Reading the interface of a minibinder for a bacterial phosphoesterase

The starting design was a helical minibinder of 66 residues, modelled with its first and fourth helices against a bacterial phosphoesterase. All structures and binding changes here came from computation, and none was measured.

Target sequence: MRIAVMSDTHDNIWNLAEALRLVNEERAAVLLFLGDFCAPFTLAQIAEGFAGPIHAVFGNNDGDPFLLSQVAARFAHVTLHGQYAELEYGGRRIAINHYPDIARRIAESGAFDAVFYGHDHTRHSEMVGRTLLANPGEVMGRFGEPTFGIYETESGTFTHVHIPHNHA

Starting binder: GSYIMDYFLRLLLDNFDSFSKFLDSEFPELKGYTDDERAEYFRDNFTDEEFEEVLYKYYDFYRENQ

Predicted starting complex, target first:
Amino acid sequence: MRIAVMSDTHDNIWNLAEALRLVNEERAAVLLFLGDFCAPFTLAQIAEGFAGPIHAVFGNNDGDPFLLSQVAARFAHVTLHGQYAELEYGGRRIAINHYPDIARRIAESGAFDAVFYGHDHTRHSEMVGRTLLANPGEVMGRFGEPTFGIYETESGTFTHVHIPHNHA
Amino acid sequence: GSYIMDYFLRLLLDNFDSFSKFLDSEFPELKGYTDDERAEYFRDNFTDEEFEEVLYKYYDFYRENQ
Repeated sequence: MRIAVMSDTHDNIWNLAEALRLVNEERAAVLLFLGDFCAPFTLAQIAEGFAGPIHAVFGNNDGDPFLLSQVAARFAHVTLHGQYAELEYGGRRIAINHYPDIARRIAESGAFDAVFYGHDHTRHSEMVGRTLLANPGEVMGRFGEPTFGIYETESGTFTHVHIPHNHA
Repeated sequence: GSYIMDYFLRLLLDNFDSFSKFLDSEFPELKGYTDDERAEYFRDNFTDEEFEEVLYKYYDFYRENQ
């Protein structure tokens, strides 16, 4: 199955709209959001734009977690995990956390097939022992071209997808 | 404006009850408009950048009304 991995929208509703269209064109079955929405209406945009299960963690700029949680509760397919989640899809054990240093330590444990993180807005993909450590890049598009990632559970591969028409 | 502006305005109207109250306060000339009429007004009279400023104002309004 294909898992969409997305992070750091920072309220860029225009790039997010394009990202969600492309996520659906990729036929993703699951969406993982790695933090920094940041407004509750951005969460609502993600929830309406993707019909499959959505799993999210908070980033450092998600300053309204109570408000985000209230909005998420309206969508049965959305789960806000707080700071950290362990997931299993397509026989792959996956950890998600917003912070690069924490994500690297989790990857070094050898307990997971993949660990996804955000925060630094930088696309990354690296094998740490048996574990894929990856950052999907930023949807915001402030520090470069906006991207999200696709994780293919059958192959264990991670690919960055560029979001066209950056509305920086 | 844009297709994305129109979509997002309708998203707010559908999912955020306080957005209608905000529009009545910030744009009193739109009181009594249907959601379609409001969307047409913003589409016809606002750039994406001007709409972005409206969103910043709404987020402040939303936070204050908790």

From the binder's first helix, Ile4 rested on the target's Trp14 and Ala17, while Phe8, Leu12 and the loop residue Phe16 gathered around the target's Phe41. Binder residues Leu11 and Asn15 reached the target's Glu48. From the fourth helix, Asp48 and Glu52 lay against the target's Trp14, and Tyr58, Tyr59 and Tyr62 covered its Pro40 and Phe41. Each round made substitutions in the baseline, the best design up to that point.

Round 1 combined E52Q and R63L, and the complex was likely much looser than the baseline. Gln52 leaned on the target's Trp14 just as the glutamate had. Arg63, however, had formed a salt bridge with the target's Asp64, and leucine only grazed that residue and Leu67. The lost charge pair was the more plausible cause.

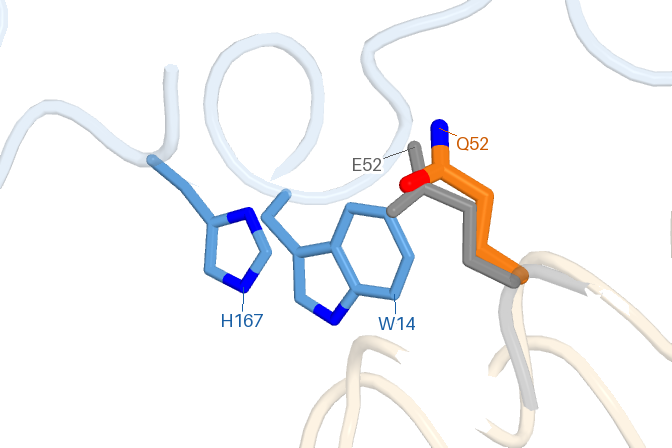
E52Q beside the target's Trp14 and His167, with the old side chain in gray, the new one in orange and target residues in blue. Throughout, dashed lines are the polar contacts of just the one model drawn; the text counts only contacts that most of the models share.

Round 2 tried F8Q, which was predicted to be strongly destabilizing for binding. Phe8 had lain across the target's Ile13, Phe41 and Gln45, and the variant could not be placed with confidence. A flexible polar amide is probably a poor replacement for a ring on such a greasy surface.

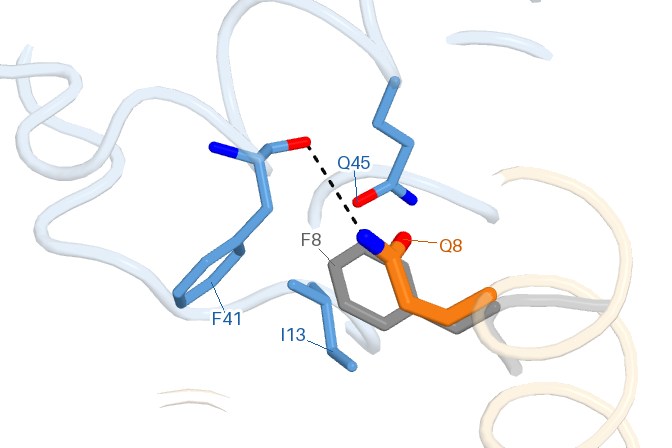
F8Q with the target's Ile13, Phe41 and Gln45.

With L11K and E49D in round 3, predicted binding worsened sharply. Leu11 had rested on the target's Ala44, Gln45 and Glu48, whereas the binder's Glu49 had no regular partner. No reliable pose emerged. Lysine might seem a good match for Glu48, but losing leucine's branched, nonpolar shape may have mattered more.

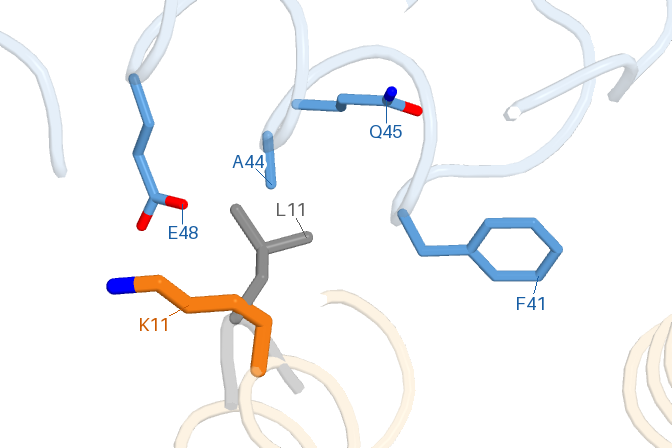
L11K with the target's Phe41, Ala44, Gln45 and Glu48.

Introducing N15D in round 4 greatly lowered the predicted affinity. Asn15, at the end of the first helix, had hydrogen bonded to the target's Glu48 and made a backbone hydrogen bond with its Arg74. The variant's pose was uncertain, but aspartate has no side-chain donor and would probably repel Glu48.

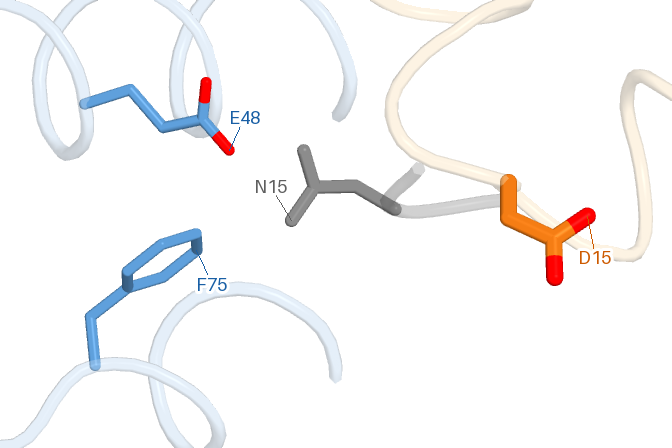
N15D near the target's Glu48 and Phe75, with the variant overlaid on the earlier design's pose.

Round 5 brought Y7D, F8I and Q66R, and the complex was likely looser than the baseline. Asp7 gave up the tyrosine's faint touch on the target's Gln45 and Glu48, and Ile8 kept Ile13 and Gln45 but missed Phe41. At the binder's tip, Arg66 stayed on the target's Leu67 and added a salt bridge to Asp64. Elsewhere, binder Leu55 and Tyr56 picked up the target's Ile13 and Asp11, while binder Tyr58 and Tyr59 came off Phe41. Uncovering that ring may have outweighed the gains.

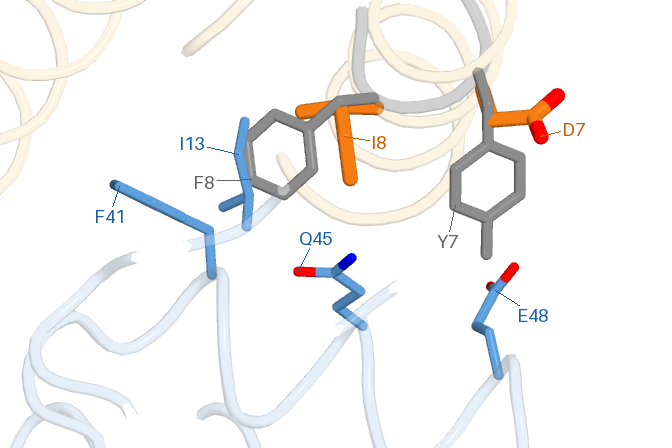
F8I and Y7D with the target's Ile13, Phe41, Gln45 and Glu48.

In round 6, F16Y, Y59F and Q66Y were together predicted to be highly destabilizing. Phe16 had sat among the target's Phe41, Ala44 and Val71, a nonpolar spot that may not welcome a hydroxyl. Y59F removed the group that hydrogen bonded to the target's Asp64, and Q66Y put a bulky ring where glutamine had met Leu67. With no dependable pose, the effects could not be separated.

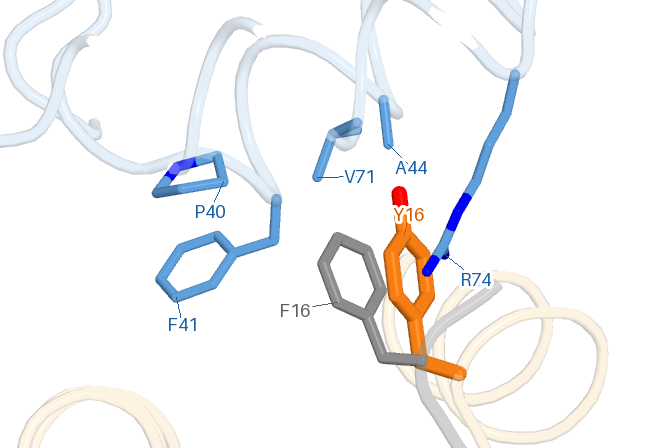
F16Y among the target's Pro40, Phe41, Ala44, Val71 and Arg74, with the variant overlaid on the earlier pose.

With R38K in round 7, predicted binding held about level. Neither side chain at this position in the third helix made lasting contact with the target, and the positive charge was preserved. The baseline kept its arginine.

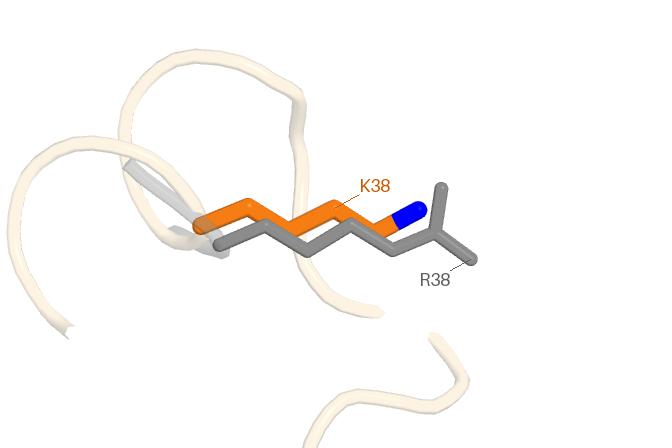
R38K, with no target residue near enough to draw.

Introducing F8I, E49W and Y59F in round 8 lowered the predicted affinity. Ile8 held only the target's Gln45, losing Ile13 and Phe41. Trp49 found a new contact with the target's Trp14, while Phe59 kept Pro40 and Phe41 but lost Ala39 and the hydrogen bond to Asp64. The binder's Tyr58 also left Phe41. As in round 5, a design with isoleucine at position 8 covered less of that ring, hinting that phenylalanine's reach was useful.

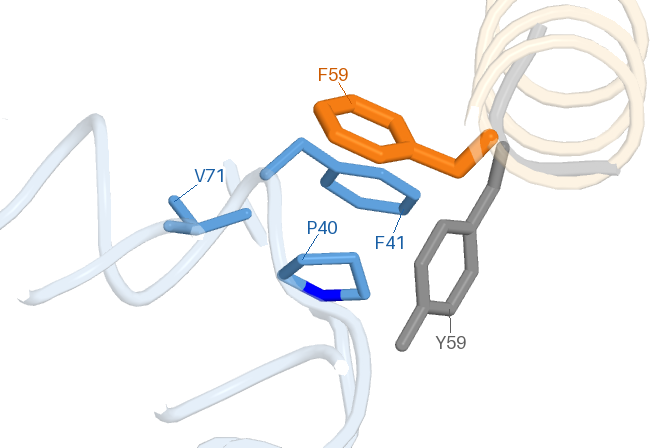
Y59F with the target's Pro40, Phe41 and Val71, with the old binder overlaid on the new pose.

Round 9 combined N15S, F16Y and Y59Q, and the complex was likely far looser than the baseline. Serine may have been too short for asparagine's bond to the target's Glu48, Tyr16 again brought a hydroxyl to a nonpolar site, and glutamine replaced a ring that had covered the target's Ala39, Pro40 and Phe41. The model settled on no clear pose, leaving all three under suspicion.

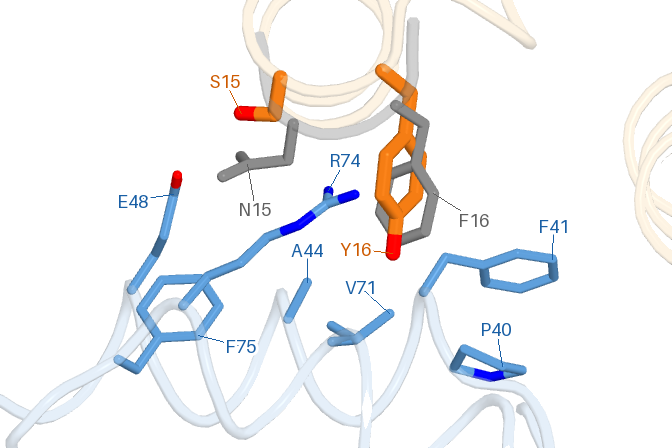
F16Y and N15S with the target's Pro40, Phe41, Ala44, Glu48, Val71, Arg74 and Phe75, with the variant overlaid on the earlier pose.

Round 10 paired N15D with E52Y, and the prediction was a large destabilization, with no trustworthy pose. N15D alone had already done as much, presumably by facing the target's Glu48 with a like charge. A tyrosine in place of the glutamate beside the target's Trp14 did not rescue it.

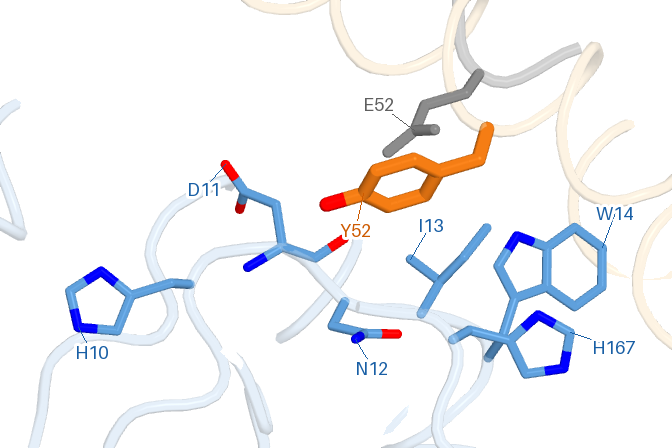
E52Y with the target's His10, Asp11, Asn12, Ile13, Trp14 and His167.

With F16Y and E52R in round 11, predicted binding worsened greatly. Arginine reversed the charge next to the target's Trp14, and the binder could not be positioned reliably. Every design carrying F16Y had now fared this way, suggesting that the patch around the target's Val71 preferred a plain phenyl ring, although the substitution was never tried alone.

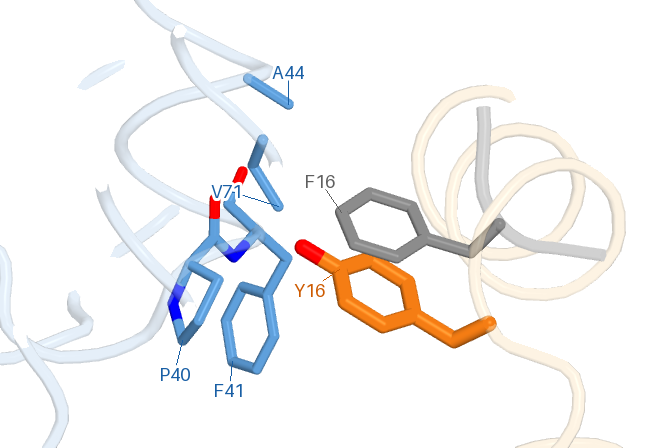
F16Y with the target's Pro40, Phe41, Ala44 and Val71.

Introducing R63V and Q66F in round 12 cut the predicted affinity severely and left the pose unresolved. Valine could not replace Arg63's salt bridge to the target's Asp64, and any extra nonpolar contact that Phe66 might offer the target's Leu67 did not compensate. The result echoed round 1, where the same arginine was removed.

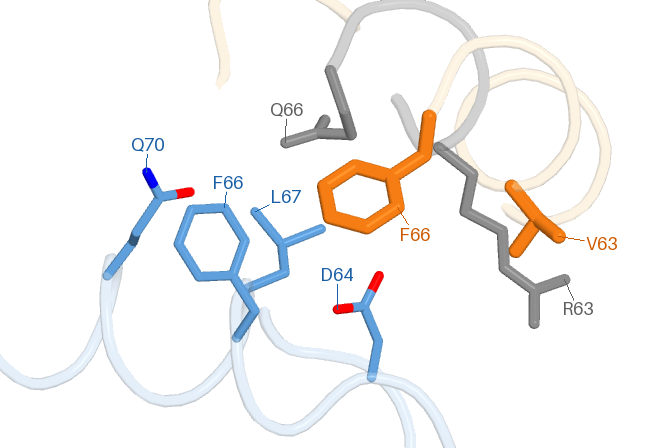
Q66F and R63V with the target's Asp64, Phe66, Leu67 and Gln70.

Round 13 tried L12H and Q66M, and the complex was likely much looser than the baseline. Leu12 had pressed against the target's Phe41, and Gln66 against its Leu67. Methionine seems a reasonable neighbor for leucine, so the polar histidine beside Phe41 was the likelier problem, but there was no firm pose to confirm it.

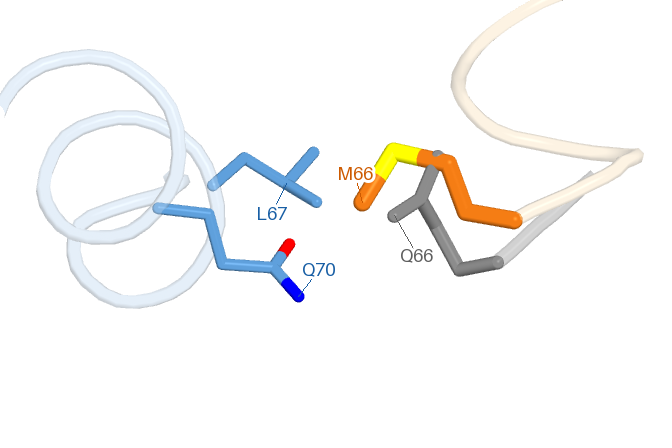
Q66M near the target's Leu67 and Gln70, with the variant overlaid on the earlier pose.

In round 14, L11V, E52L and Y59R were predicted to destabilize binding heavily. Valine shortened the side chain lying on the target's Ala44 and Glu48, and favors a helix less than leucine does. Leu52 removed a polar group beside the target's Trp14, and Arg59 replaced the ring over its Pro40 and Phe41. Without a credible pose, no single substitution could be blamed.

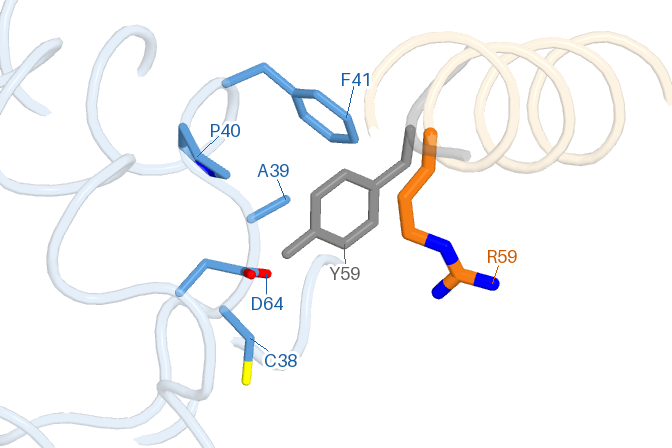
Y59R with the target's Cys38, Ala39, Pro40, Phe41 and Asp64, with the variant overlaid on the earlier pose.

With D6E and E52Q in round 15, predicted binding improved, and this variant became the baseline. Position 6 had no steady contact before or after, and Gln52 stayed on the target's Trp14. The gains appeared elsewhere, as binder Asp48 hydrogen bonded to Trp14 and binder Ile4 reached the target's Ile13. Glutamate suits a helix better than aspartate, and neutralizing position 52 may have helped nearby Asp48 settle. Since E52Q was also present in round 1, that earlier loss pointed more firmly to R63L.

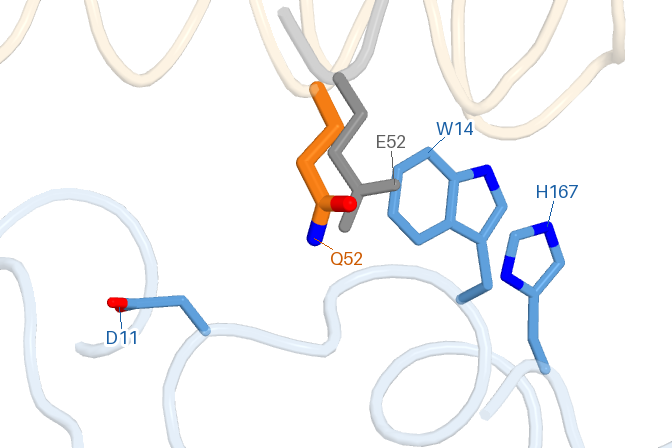
E52Q with the target's Asp11, Trp14 and His167.

Introducing Y3E, Y7K and N15R in round 16 raised the predicted affinity, and all three were carried forward. Position 3 stayed clear of the target, and Lys7 dropped a hydrogen bond that Tyr7 made to the target's Glu48 in the baseline. Where Asn15 had hydrogen bonded to the target's Glu48 and Arg74, Arg15 formed a salt bridge with Glu48, held a backbone bond to Arg74 and lay against Phe75. Binder Ile4 and Phe51 lost touch with the target's Ile13. A long, positive side chain facing Glu48 was a plausible source of the gain and fitted the result with aspartate, though it was not tested alone.

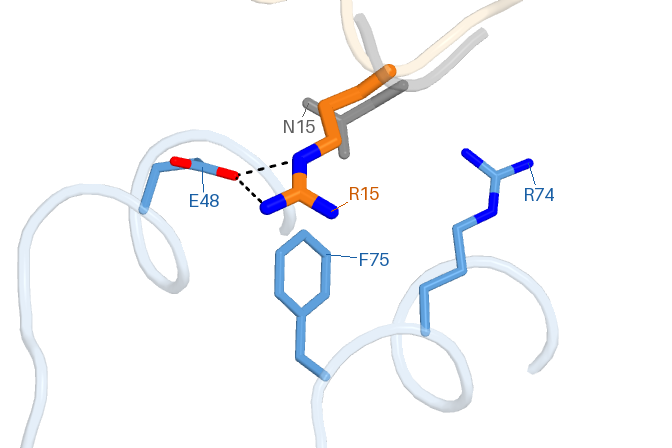
N15R with the target's Glu48, Arg74 and Phe75.

Round 17 made the single substitution Y59K, and the complex was likely tighter than the baseline, which it replaced. Tyr59 had covered the target's Ala39, Pro40 and Phe41 and hydrogen bonded to Asp64. Lysine kept only Ala39 but formed a salt bridge with the target's Asp11, and binder Leu55 gained contact with Ile13. The new charge pair apparently repaid the lost ring. Arginine here had accompanied a large loss in round 14, so either its companions were responsible or lysine's slimmer shape mattered.

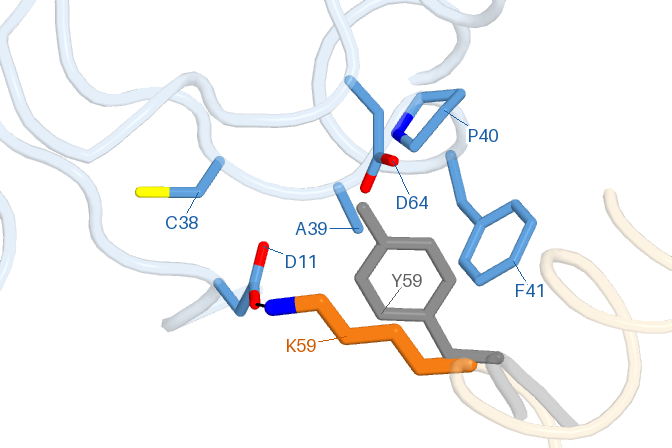
Y59K with the target's Asp11, Cys38, Ala39, Pro40, Phe41 and Asp64.

Round 18 paired L11P with Y62D, and the prediction was strongly destabilizing, with no secure pose. Proline probably disrupted the first helix where Leu11 met the target's Ala44 and Glu48. Aspartate put a short, charged group where Tyr62 had spanned the target's Pro40, Phe41 and Leu67. Either could have sufficed.

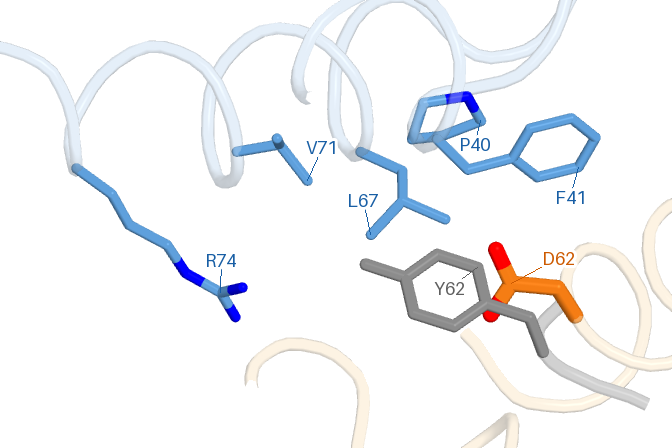
Y62D with the target's Pro40, Phe41, Leu67, Val71 and Arg74.

With L12R and Y58W in round 19, predicted binding worsened markedly. Both original residues had touched the target's Phe41. Arginine brought a charge to that nonpolar contact and tryptophan added bulk, though the pose was too uncertain to show which mattered. As with histidine, a design with a polar residue at position 12 fared poorly.

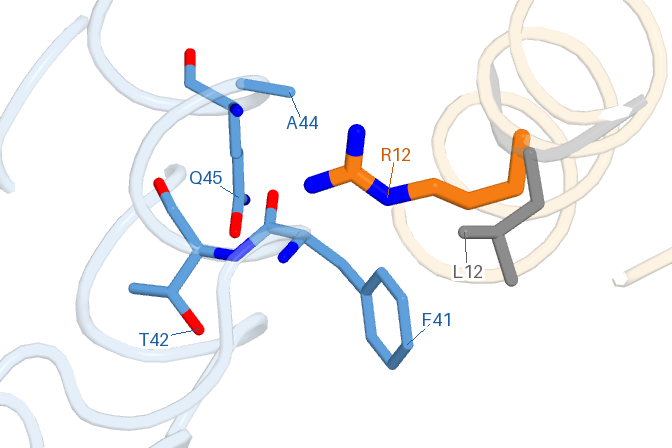
L12R with the target's Phe41, Thr42, Ala44 and Gln45, with the variant overlaid on the earlier pose.

The best design overall came from round 17 and carried Y3E, D6E, Y7K, N15R, E52Q and Y59K. Its interface was modelled with confidence, and it was predicted to bind far better than the starting design.

Final binder: GSEIMEKFLRLLLDRFDSFSKFLDSEFPELKGYTDDERAEYFRDNFTDEEFQEVLYKYKDFYRENQ

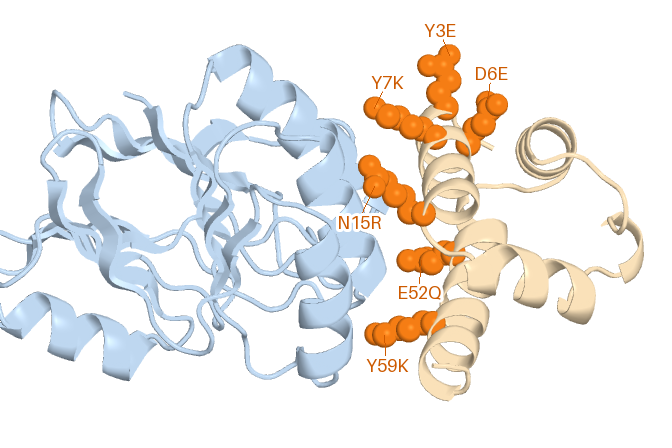
The whole final complex, with the target in pale blue, the binder in pale orange and side chains that differ from the start as orange spheres.

For this target, the predictions favored keeping Phe41 and its neighbors well covered by nonpolar side chains. On the binder, that meant phenylalanine at 8 and 16, leucine at 11 and 12, and tyrosine at 58 and 62, with the clearest evidence at position 8. Around that center they favored positive residues facing the target's acids: Arg15 for Glu48, Lys59 for Asp11 and Arg63 for Asp64. The target's Trp14 was held by the binder's Ile4, Asp48 and a neutral Gln52.

The predictions argued against polar or smaller replacements in the nonpolar center, a negative charge at binder position 15 and removal of Arg63. A hydroxyl at position 16 and a proline in the first helix also looked unwise, though both were tried only alongside other substitutions. New contacts at the edge did not pay off in designs that loosened their hold on the target's Phe41, and the one ring profitably given up there was exchanged for a salt bridge.